# Minibinder variants against an AbiEii toxin

The target is the nucleotidyl transferase AbiEii toxin of a type IV toxin–antitoxin system from the Terrabacteria group, and the binder is an 89-residue minibinder. Every structure and binding outcome here comes from computational prediction, and none has been measured.

Target sequence: MNKFYVKTDSELRILITNAATKMKLSEEVVEKDYWISFLLDYIFNQNRWSNSFTFKGGTSLSKCFNLIKRFSEDIDLILDWRLFGYQDDEPYIQRSKSGQNKFNLEMNEKVTTFLKDEFVKVLNEDLKEFNLEFWIDPNDPNSVLCKYPLLFEPNYLFNKIKLEIGCLGKWTPAEHVKIKPLISQVYPDVFKEYSTIRTINPERTFWEKALILHSVCNKPEEN

Starting design: LEGLSTEELTEAAANVLEKIYDEPGVGEDELERVLSVAARSSATQREAIEFMIRAEDRFGQRLPPTERTEYASNVFMRLALRVFFRVFQ

A model of the two together, with the target as the first chain:
């Protein structure tokens, strides 16, 4: 059973409205945070591939570590390449530049095929009773879009949750962190349990972001 | 600067980043000084990194995502790397 399950839409609406008022947040932010938290609990504690995923990115910094205040809307995941039969060190074996590019493309093709042929189908099977719908983003084969029940009209946020899933980053160093939705701060008696999720630590997230920014704007990189 | 709390240093870093946003090339020495104080005041490398994440987020909340904002963020990252390796190596 999902740790954040709320029995009815009308109960959820009341919880979101009251929590948003008390926390001085918009309902759309509190609502989307609820479904992000619900999906994180599913992915890391109920999904058949839960041991192959690691959480990362801006939403990890905000939800797992409370390091940024801006609301982050996406779920970024690293998929363990060993799911596809690769060795632990296989992406790091020395290759020519063109050989590395070919390897990266081939590994990503295994990810996008997995998402299309297996992962999205299982998401829809497991989560249909909650009125969640999943499909591959037609503009990005590494992204899964989630339609959640919209109880509040979005003004600033995208009206779907995006799961961005890649395989080209190491899933370590990682740690297990306990999370709850924002509404739990107002309703601790309704949301008694934490969800435990595996996430990249803040140091790795910071250095990865720094390297990406330097690579795009200023070549070559320095470490 | 050394008597400032972590929150005051976070605010100071964000303020200097706004100066850098307003006029490229101005304020880099001041930012490096703020980051150095914060890093030396940190008990662990993790604590210093957490400060740097909070400071950049504070700045990013104030301004639209433009090319100039990216420029200021790149200056921040370059200085953060320099300070980090100087303090913790």
């Amino acid at each position: 059973m999902n740790k954040f399950y709320v029995k009815t839409d009308s109960e959820l609406r009341i919880l979101i409205t009251n929590a948003a008022t008390k926390m001085k947040l918009s309902e759309e932010v509190v609502e989307k945070d609820y479904w992000i938290s619900f999906l994180l609990d599913y992915i890391f504690n109920q999904n058949r591939w839960s041991n192959s995923f690691t959480f990362k990115g801006g939403t990890s910094l905000s939800k797992c570590f409370n390091l940024i205040k801006r609301f982050s809307e996406d779920i970024d995941l690293i998929l363990d390449w060993r799911l596809f039969g690769y060795q632990d060190d296989e992406p790091y074996i020395q290759r020519s530049k063109s050989g590395q590019n070919k390897f990266n493309l081939e590994m990503n093709e295994k990810v996008t095929t997995f998402l299309k042929d297996e992962f999205v189908k299982v998401l829809n099977e497991d989560l249909k009773e909650f009125n969640l719908e999943f499909w591959i983003d037609p503009n990005d084969p590494n992204s899964v879009l989630c339609k959640y029940p919209l109880l509040f009209e979005p003004n600033y946020l995208f009206n779907k949750i995006k799961l961005e899933i890649g395989c080209l980053g190491k899933w370590t160093p990682a740690e297990h962190v306990k999370i709850k939705p924002l509404i739990s701060q107002v309703y601790p008696d309704v949301f008694k349990e934490y969800s435990t999720i595996r996430t990249i630590n803040p140091e790795r997230t910071f250095w990865e972001k720094a390297l990406i920014l330097h690579s795009v704007c200023n070549k070559p990189e320095e470490n | 600067l050394e008597g400032l709390s972590t929150e005051e240093l976070t605010e100071a870093a964000a303020n200097v980043l706004e100066k850098i946003y307003d006029e490229p090339g101005v304020g880099e020495d001041e930012l490096e000084r703020v980051l150095s104080v914060a890093a030396r005041s940190s008990a662990t490398q993790r604590e210093a990194i957490e400060f740097m994440i909070r400071a950049e987020d504070r700045f990013g909340q104030r301004l639209p995502p433009t090319e100039r904002t990216e420029y200021a963020s790149n200056v921040f990252m370059r200085l953060a790397l320099r300070v980090f390796f100087r303090v913790f190596q």

The starting design rests its third and fourth helices against a largely helical patch of the target. From helix 3, binder Ile53 reaches among target Leu61, Leu67, Pro202 and Phe206, while binder Ile49 and Met52 also meet Phe206. From helix 4, binder Met77 lies along the target helix from Phe206 to Leu213, and binder Leu81 and Phe84 cover target Trp207.

Polar residues border this nonpolar centre. Binder Arg46 forms salt bridges with target Glu175 and Glu203, and binder Glu56 pairs with target Lys209. Binder Glu50, Arg54, Asp57 and Gln61 follow the target loop from Asn66 to Lys69. Each variant is built from and compared with the best design so far, called the parent.

## 1. Isoleucine 49 to tyrosine

The predicted effect of changing isoleucine 49 to tyrosine is to weaken binding greatly. In the parent, this helix 3 residue fits against target Glu203, Phe206 and Trp207. The variant cannot be placed reliably on the target, so its contacts are unknown. A long, rigid phenol may be too large for a space that suits a branched aliphatic side chain. Ile49 stays.

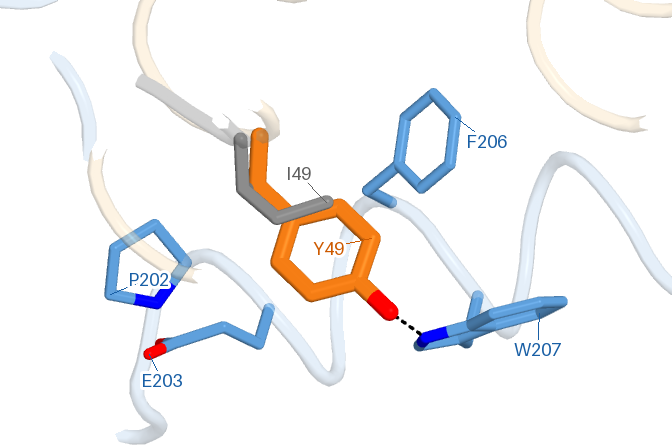
Isoleucine 49 to tyrosine, with the old side chain in gray, the new one in orange, and target Pro202, Glu203, Phe206 and Trp207 in blue. Throughout, dashed lines are the polar contacts of just the one model drawn; only those that persist from model to model count as bonds in the text.

## 2. Isoleucine 53 to phenylalanine

Isoleucine 53 to phenylalanine, in the middle of the binding region, is predicted to favor binding. The ring keeps the contacts with target Leu61, Leu67, Pro202 and Phe206 and extends to Thr205 and Lys209, which suggests that it fills this hydrophobic pocket more completely.

Nearby, binder Ile49 gains target Pro202, binder Ala80 meets target Phe206, and binder Phe84 trades target Trp207 for Phe206. The salt bridge from binder Glu56 to target Lys209 is lost. This variant becomes the parent.

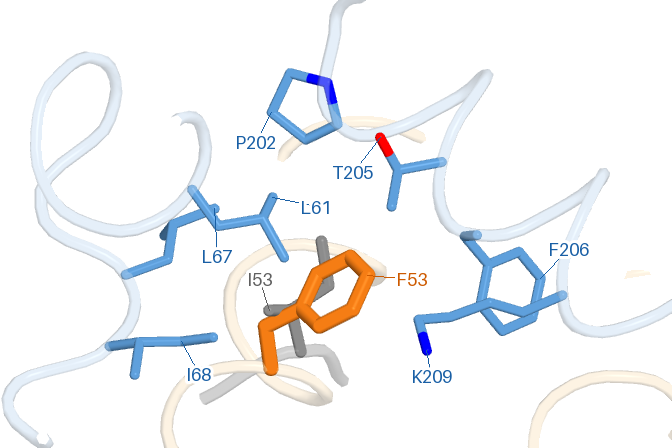
Isoleucine 53 to phenylalanine among target Leu61, Leu67, Pro202, Thr205, Phe206 and Lys209.

## 3. Aspartate 57 to glutamine

After aspartate 57 to glutamine, the modelled interface is plausibly much less stable. In the parent, Asp57 on helix 3 touches target Ile68, hydrogen bonds to the backbone of Lys69 and forms a salt bridge with Arg70. The variant has no dependable bound arrangement. Glutamine is neutral and longer, so it probably lacks both the charge and the geometry that this loop needs. Asp57 is kept.

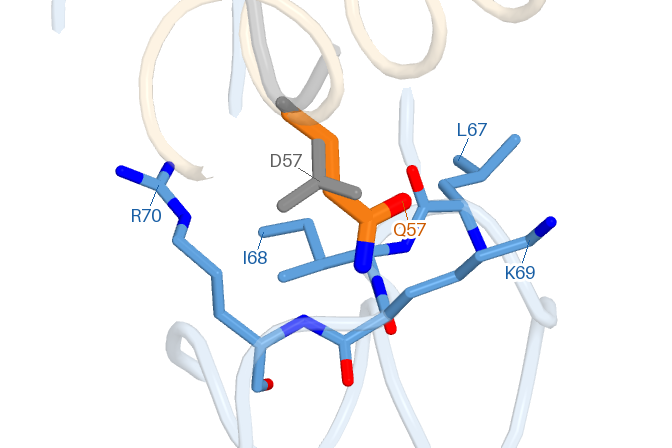
Aspartate 57 to glutamine, laid onto the parent's pose beside target Leu67, Ile68, Lys69 and Arg70.

## 4. Phenylalanine 53 to leucine

Phenylalanine 53 to leucine leaves the binder's predicted hold on the target looser than the parent's. Leucine retains target Pro202 and Lys209 but loses Leu61, Leu67, Thr205 and Phe206, apparently leaving the pocket underfilled. Binder Ile49 also loses target Pro202, and binder Phe84 leaves target Phe206. New contacts from binder Phe84 and Phe85 to target Trp207, and from binder Gln61 to target Lys69, do not seem to compensate. Phe53 stays.

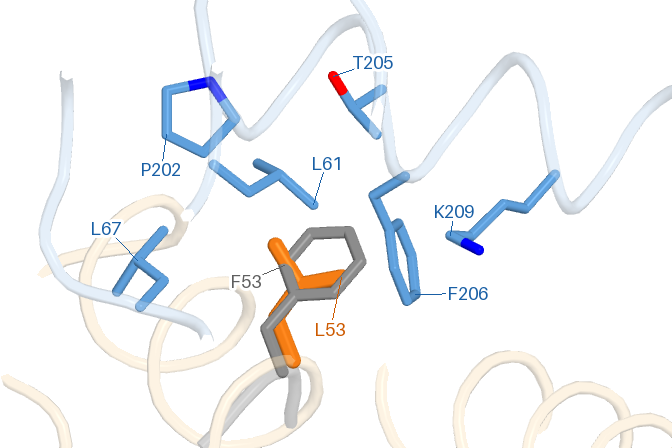
Phenylalanine 53 to leucine among target Leu61, Leu67, Pro202, Thr205, Phe206 and Lys209.

## 5. Methionine 52 to tyrosine

The methionine 52 to tyrosine variant is predicted to bind more tightly than the parent. Both side chains lean from helix 3 onto target Phe206. Elsewhere, binder Phe84 and Phe85 gain target Trp207, and binder Gln61 moves from target Arg70 to Lys69. A flat, less flexible ring may make a better partner for Phe206, though the added cover over Trp207 could also contribute. Tyr52 is carried forward with Phe53.

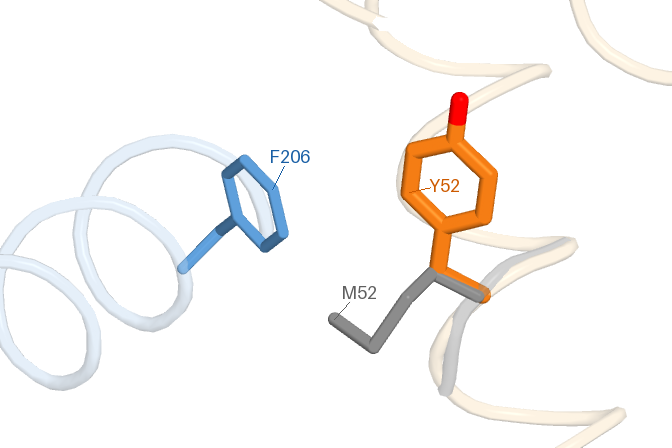
Methionine 52 to tyrosine next to target Phe206.

## 6. Arginine 54 to histidine

What arginine 54 to histidine does to predicted binding is weaken it sharply. The parent's Arg54, on helix 3, lies against Leu67 of the target loop, whereas the variant finds no trustworthy placement. A short, mostly neutral imidazole may be a poor substitute for arginine's long chain and positive tip, although the Leu67 contact alone does not explain so large a loss. The parent is unchanged.

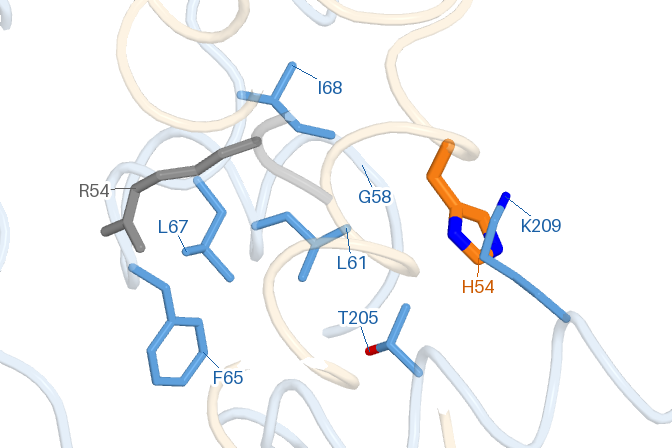
Arginine 54 to histidine, laid onto the parent's pose near target Leu61, Phe65, Leu67 and Ile68.

## 7. Arginine 46 to aspartate

Arginine 46 to aspartate, early in helix 3, strongly disfavors binding in the prediction. Arg46 forms a salt bridge with target Glu175 and rests against Pro202 and Glu203. The variant's position on the target is too uncertain to show contacts. Aspartate would put a short, negative side chain near these target glutamates, likely replacing attraction with repulsion. Arg46 is retained.

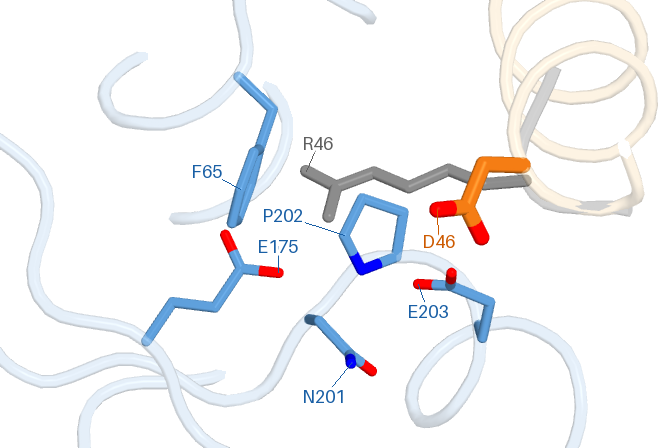
Arginine 46 to aspartate, laid onto the parent's pose near target Glu175, Asn201, Pro202 and Glu203.

## 8. Glutamate 56 to proline

The interface after glutamate 56 to proline is expected to be far less stable. Glu56 only grazes target Arg70 in the parent, yet the variant yields no credible complex. The likelier cause lies in the binder's backbone: proline lacks the amide hydrogen that a helix needs, and it could distort helix 3 between Phe53 and Asp57. The mutation is dropped.

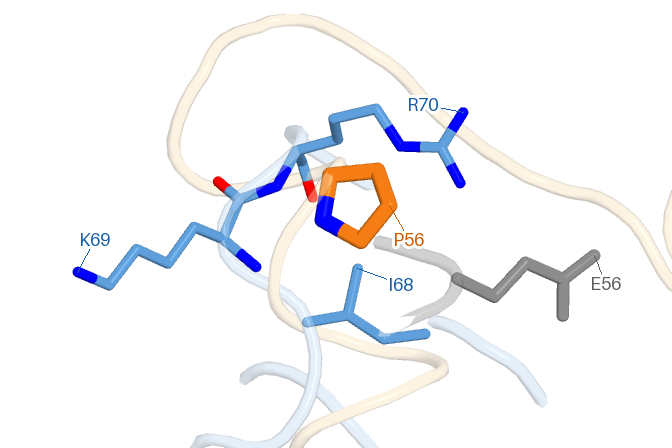
Glutamate 56 to proline, laid onto the parent's pose beside target Ile68, Lys69 and Arg70.

## 9. Glutamate 50 to isoleucine

Glutamate 50 to isoleucine leaves the computed hold on the target much looser. Both residues touch target Leu67 from helix 3, so the contacts do not explain the result. Glutamate's charge or flexibility may matter here, and a nonpolar neighbour on the target is evidently too little reason to make a position hydrophobic. Glu50 stays.

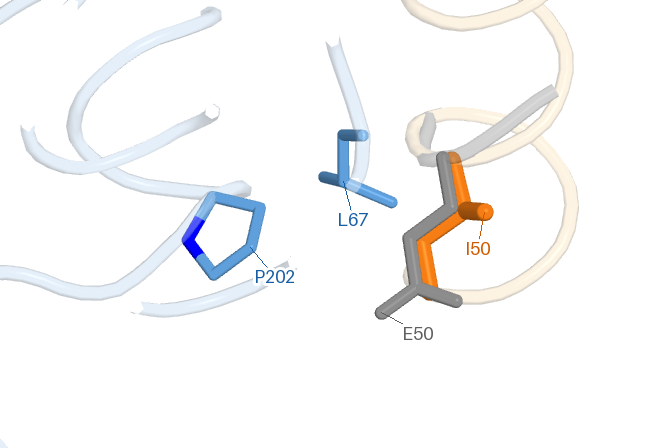
Glutamate 50 to isoleucine near target Leu67 and Pro202.

## 10. Phenylalanine 85 to isoleucine

The phenylalanine 85 to isoleucine variant is predicted to bind about as tightly as the parent. Phe85, near the end of helix 4, sits against target Trp207, which the smaller isoleucine only brushes. This peripheral aromatic contact seems to contribute little. The parent keeps Phe85.

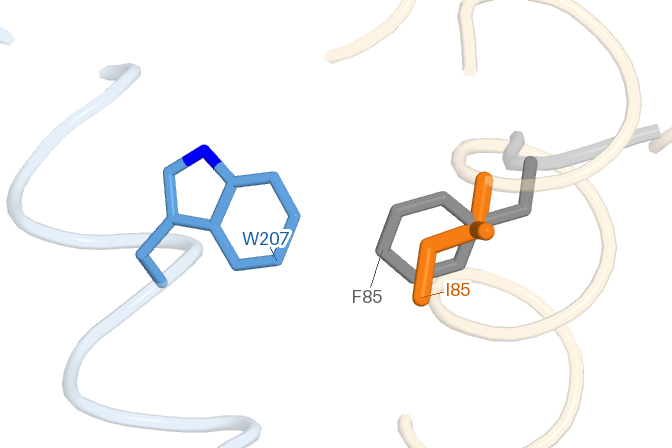
Phenylalanine 85 to isoleucine beside target Trp207.

## 11. Phenylalanine 53 to tyrosine

The computed effect of phenylalanine 53 to tyrosine is to weaken binding severely. Tyrosine still meets target Leu61, Leu67 and Phe206 and adds a hydrogen bond to the Phe206 backbone, but it loses Pro202, Thr205 and Lys209. Binder Ile49, Gln61 and Met77 also lose target Pro202, Lys69 and Ala210, respectively. The hydroxyl probably displaces the ring, and the hydrogen bond may not repay the cost of burying a polar group. Phe53 is kept.

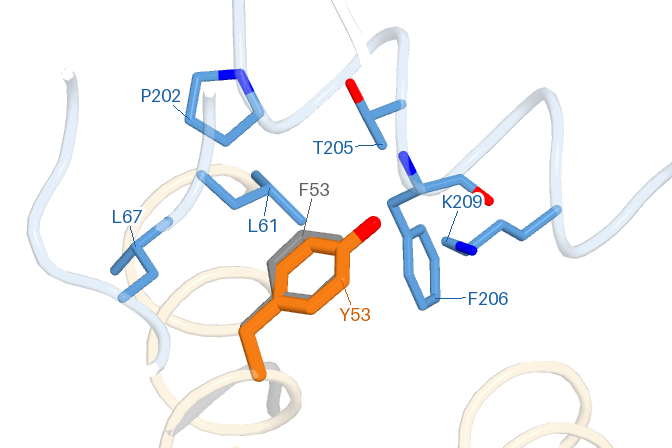
Phenylalanine 53 to tyrosine among target Leu61, Leu67, Pro202, Thr205, Phe206 and Lys209.

## 12. Arginine 54 to glutamate

Arginine 54 to glutamate, on the loop side of the binding region, is predicted to disfavor binding heavily. Glutamate touches target Leu67 as arginine does, but the binder shifts on the target and its Met77 loses target Ala210. Together with the histidine result, this suggests that arginine's length or positive charge matters beyond simple contact with Leu67. Arg54 remains.

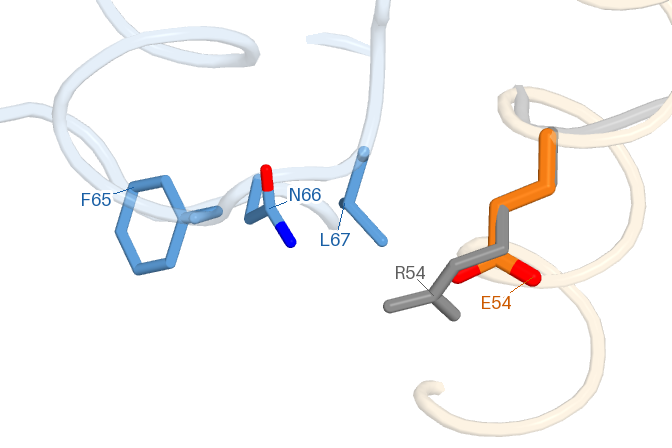
Arginine 54 to glutamate beside target Phe65, Asn66 and Leu67.

## 13. Asparagine 74 to methionine

After asparagine 74 to methionine, the modelled interface is plausibly about as stable as before. Either side chain reaches from helix 4 to target Leu213. Methionine is more hydrophobic but finds no additional partner, perhaps because the position lies at the edge of the site. Asn74 stays in the parent.

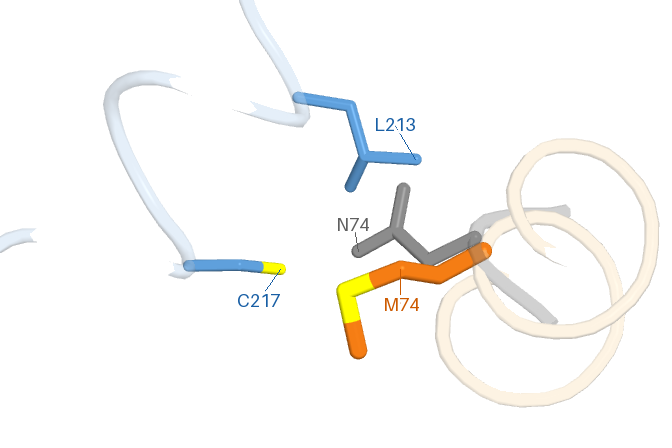
Asparagine 74 to methionine near target Leu213 and Cys217.

## 14. Isoleucine 49 to leucine

Isoleucine 49 to leucine is predicted to loosen the binder's hold on the target. Leucine keeps target Glu203 and Phe206 but loses Pro202, while binder Gln61 picks up target Arg70. The two side chains are the same size, so the difference probably comes from shape: moving the branch away from the backbone seems to spoil the fit. Ile49 is retained.

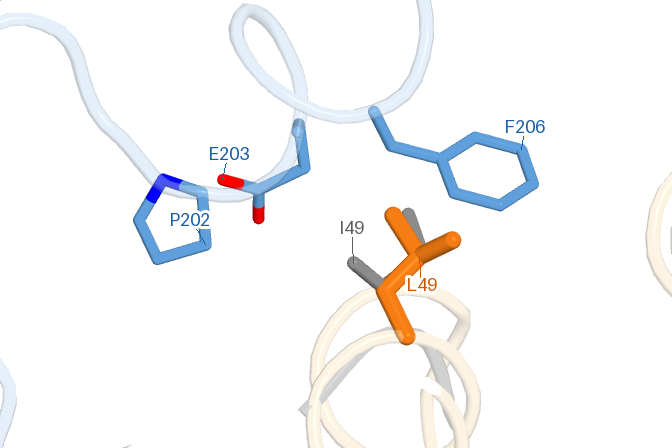
Isoleucine 49 to leucine beside target Pro202, Glu203 and Phe206.

## 15. Methionine 77 to leucine

The methionine 77 to leucine variant forms a tighter predicted complex than the parent. From helix 4, leucine keeps target Phe206, Lys209 and Leu213 and gives up Ala210. Binder Gln61 also loses target Lys69, and binder Phe84 loses target Trp207, so the contacts do not account for the gain. Leucine suits a helix and has less flexibility to surrender on binding, which may help. Leu77 joins Tyr52 and Phe53 in the parent.

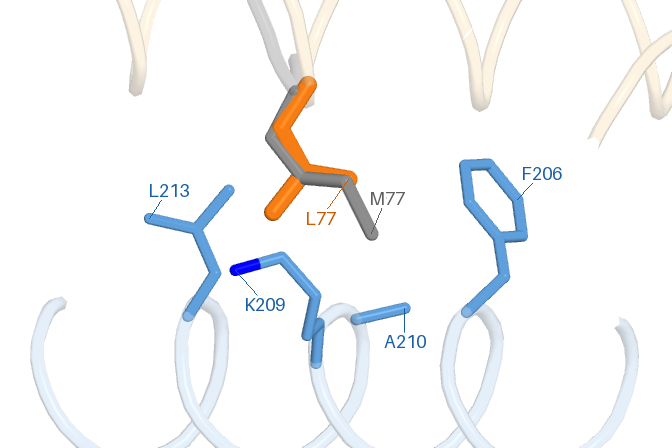
Methionine 77 to leucine along target Phe206, Lys209, Ala210 and Leu213.

## 16. Isoleucine 49 to valine

What isoleucine 49 to valine does to modelled binding is weaken it. Valine still reaches target Pro202, Glu203 and Phe206, but binder Asp57 loses its hydrogen bond to the backbone of target Arg70, and binder Leu81 parts from target Trp207. Given the tyrosine and leucine results, this position appears to need both the volume and the branching of isoleucine. Ile49 stays.

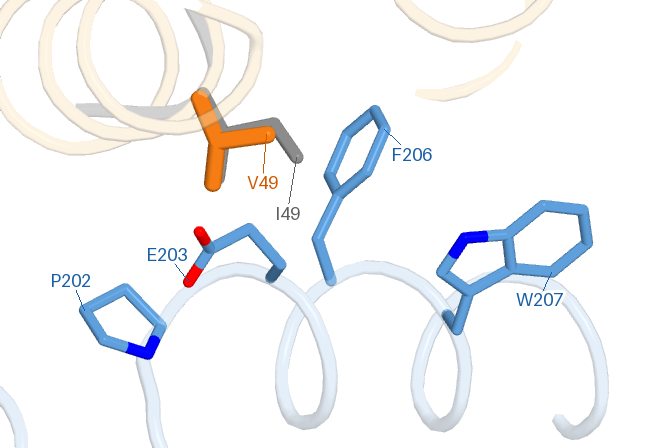
Isoleucine 49 to valine beside target Pro202, Glu203, Phe206 and Trp207.

## 17. Phenylalanine 53 to arginine

Phenylalanine 53 to arginine, at the centre of the binding region, is computed to disfavor binding strongly. No reliable complex emerges. Where phenylalanine nestles among target Leu61, Leu67, Pro202 and Phe206, arginine would have to bury a positive charge near target Lys209, which is probably very costly. The parent is unchanged.

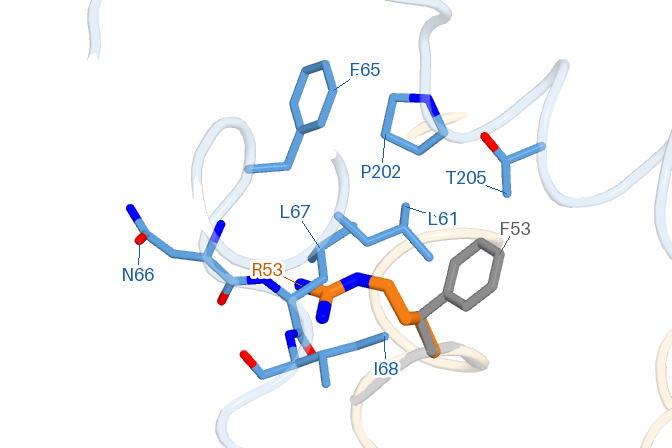
Phenylalanine 53 to arginine, laid onto the parent's pose near target Leu61, Phe65, Leu67, Pro202 and Thr205.

## 18. Phenylalanine 53 to isoleucine

With phenylalanine 53 to isoleucine, which restores the starting residue, the interface is predicted to be far less stable. Isoleucine holds target Leu61, Leu67, Pro202 and Phe206 but falls short of Thr205 and Lys209. Binder Ile49 loses target Pro202, and target Arg70 loses both its salt bridge with binder Glu56 and its backbone hydrogen bond with binder Asp57.

Binder Gln61 and Phe84 regain target Lys69 and Trp207, respectively, without rescuing the variant. The ring may help seat helix 3 as well as fill the pocket. Phe53 is kept.

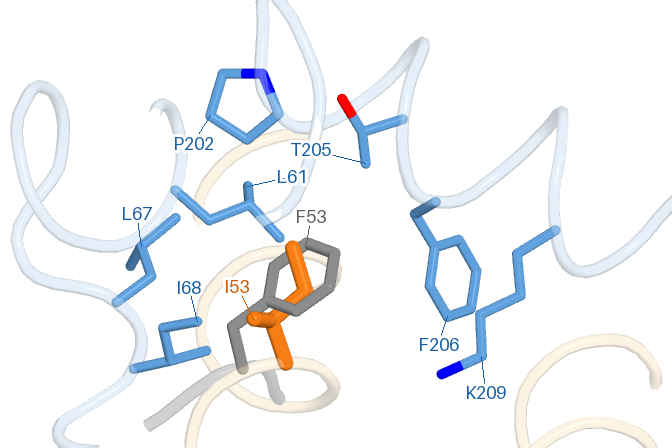
Phenylalanine 53 to isoleucine among target Leu61, Leu67, Pro202, Thr205, Phe206 and Lys209.

## The final design and what the target wants

The best design of the series is variant 15, which combines methionine 52 to tyrosine, isoleucine 53 to phenylalanine and methionine 77 to leucine. Its predicted binding is far better than that of the starting design, and its interface is modelled with confidence.

Final design: LEGLSTEELTEAAANVLEKIYDEPGVGEDELERVLSVAARSSATQREAIEFYFRAEDRFGQRLPPTERTEYASNVFLRLALRVFFRVFQ

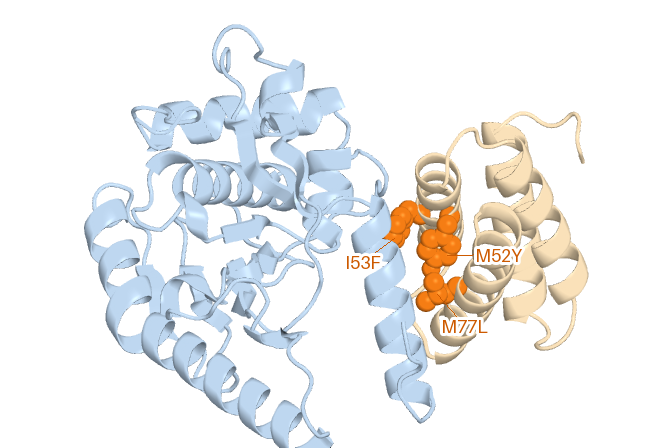
The whole final complex, with the target in pale blue, the binder in pale orange and the side chains that differ from the start as orange spheres.

The predictions favor a closely fitted nonpolar surface around target Phe206. At its centre is phenylalanine at binder position 53, where smaller aliphatic residues, an added hydroxyl and a positive charge all fare worse. Isoleucine is preferred at binder position 49 over larger, smaller or differently branched alternatives, and tyrosine at 52 and leucine at 77 each outperform methionine. Binder positions 74 and 85, at the margins, tolerate the one substitution tried at each.

Around that centre, the predictions favor complementary charges, with binder Arg46 facing target Glu175 and Glu203, and binder Asp57 engaging target Arg70 and the loop backbone. They also favor keeping binder Glu50 and Arg54 beside target Leu67, despite their modest contacts. They argue against removing or reversing these charges, putting a polar group in the central pocket, or placing a proline in the middle of helix 3.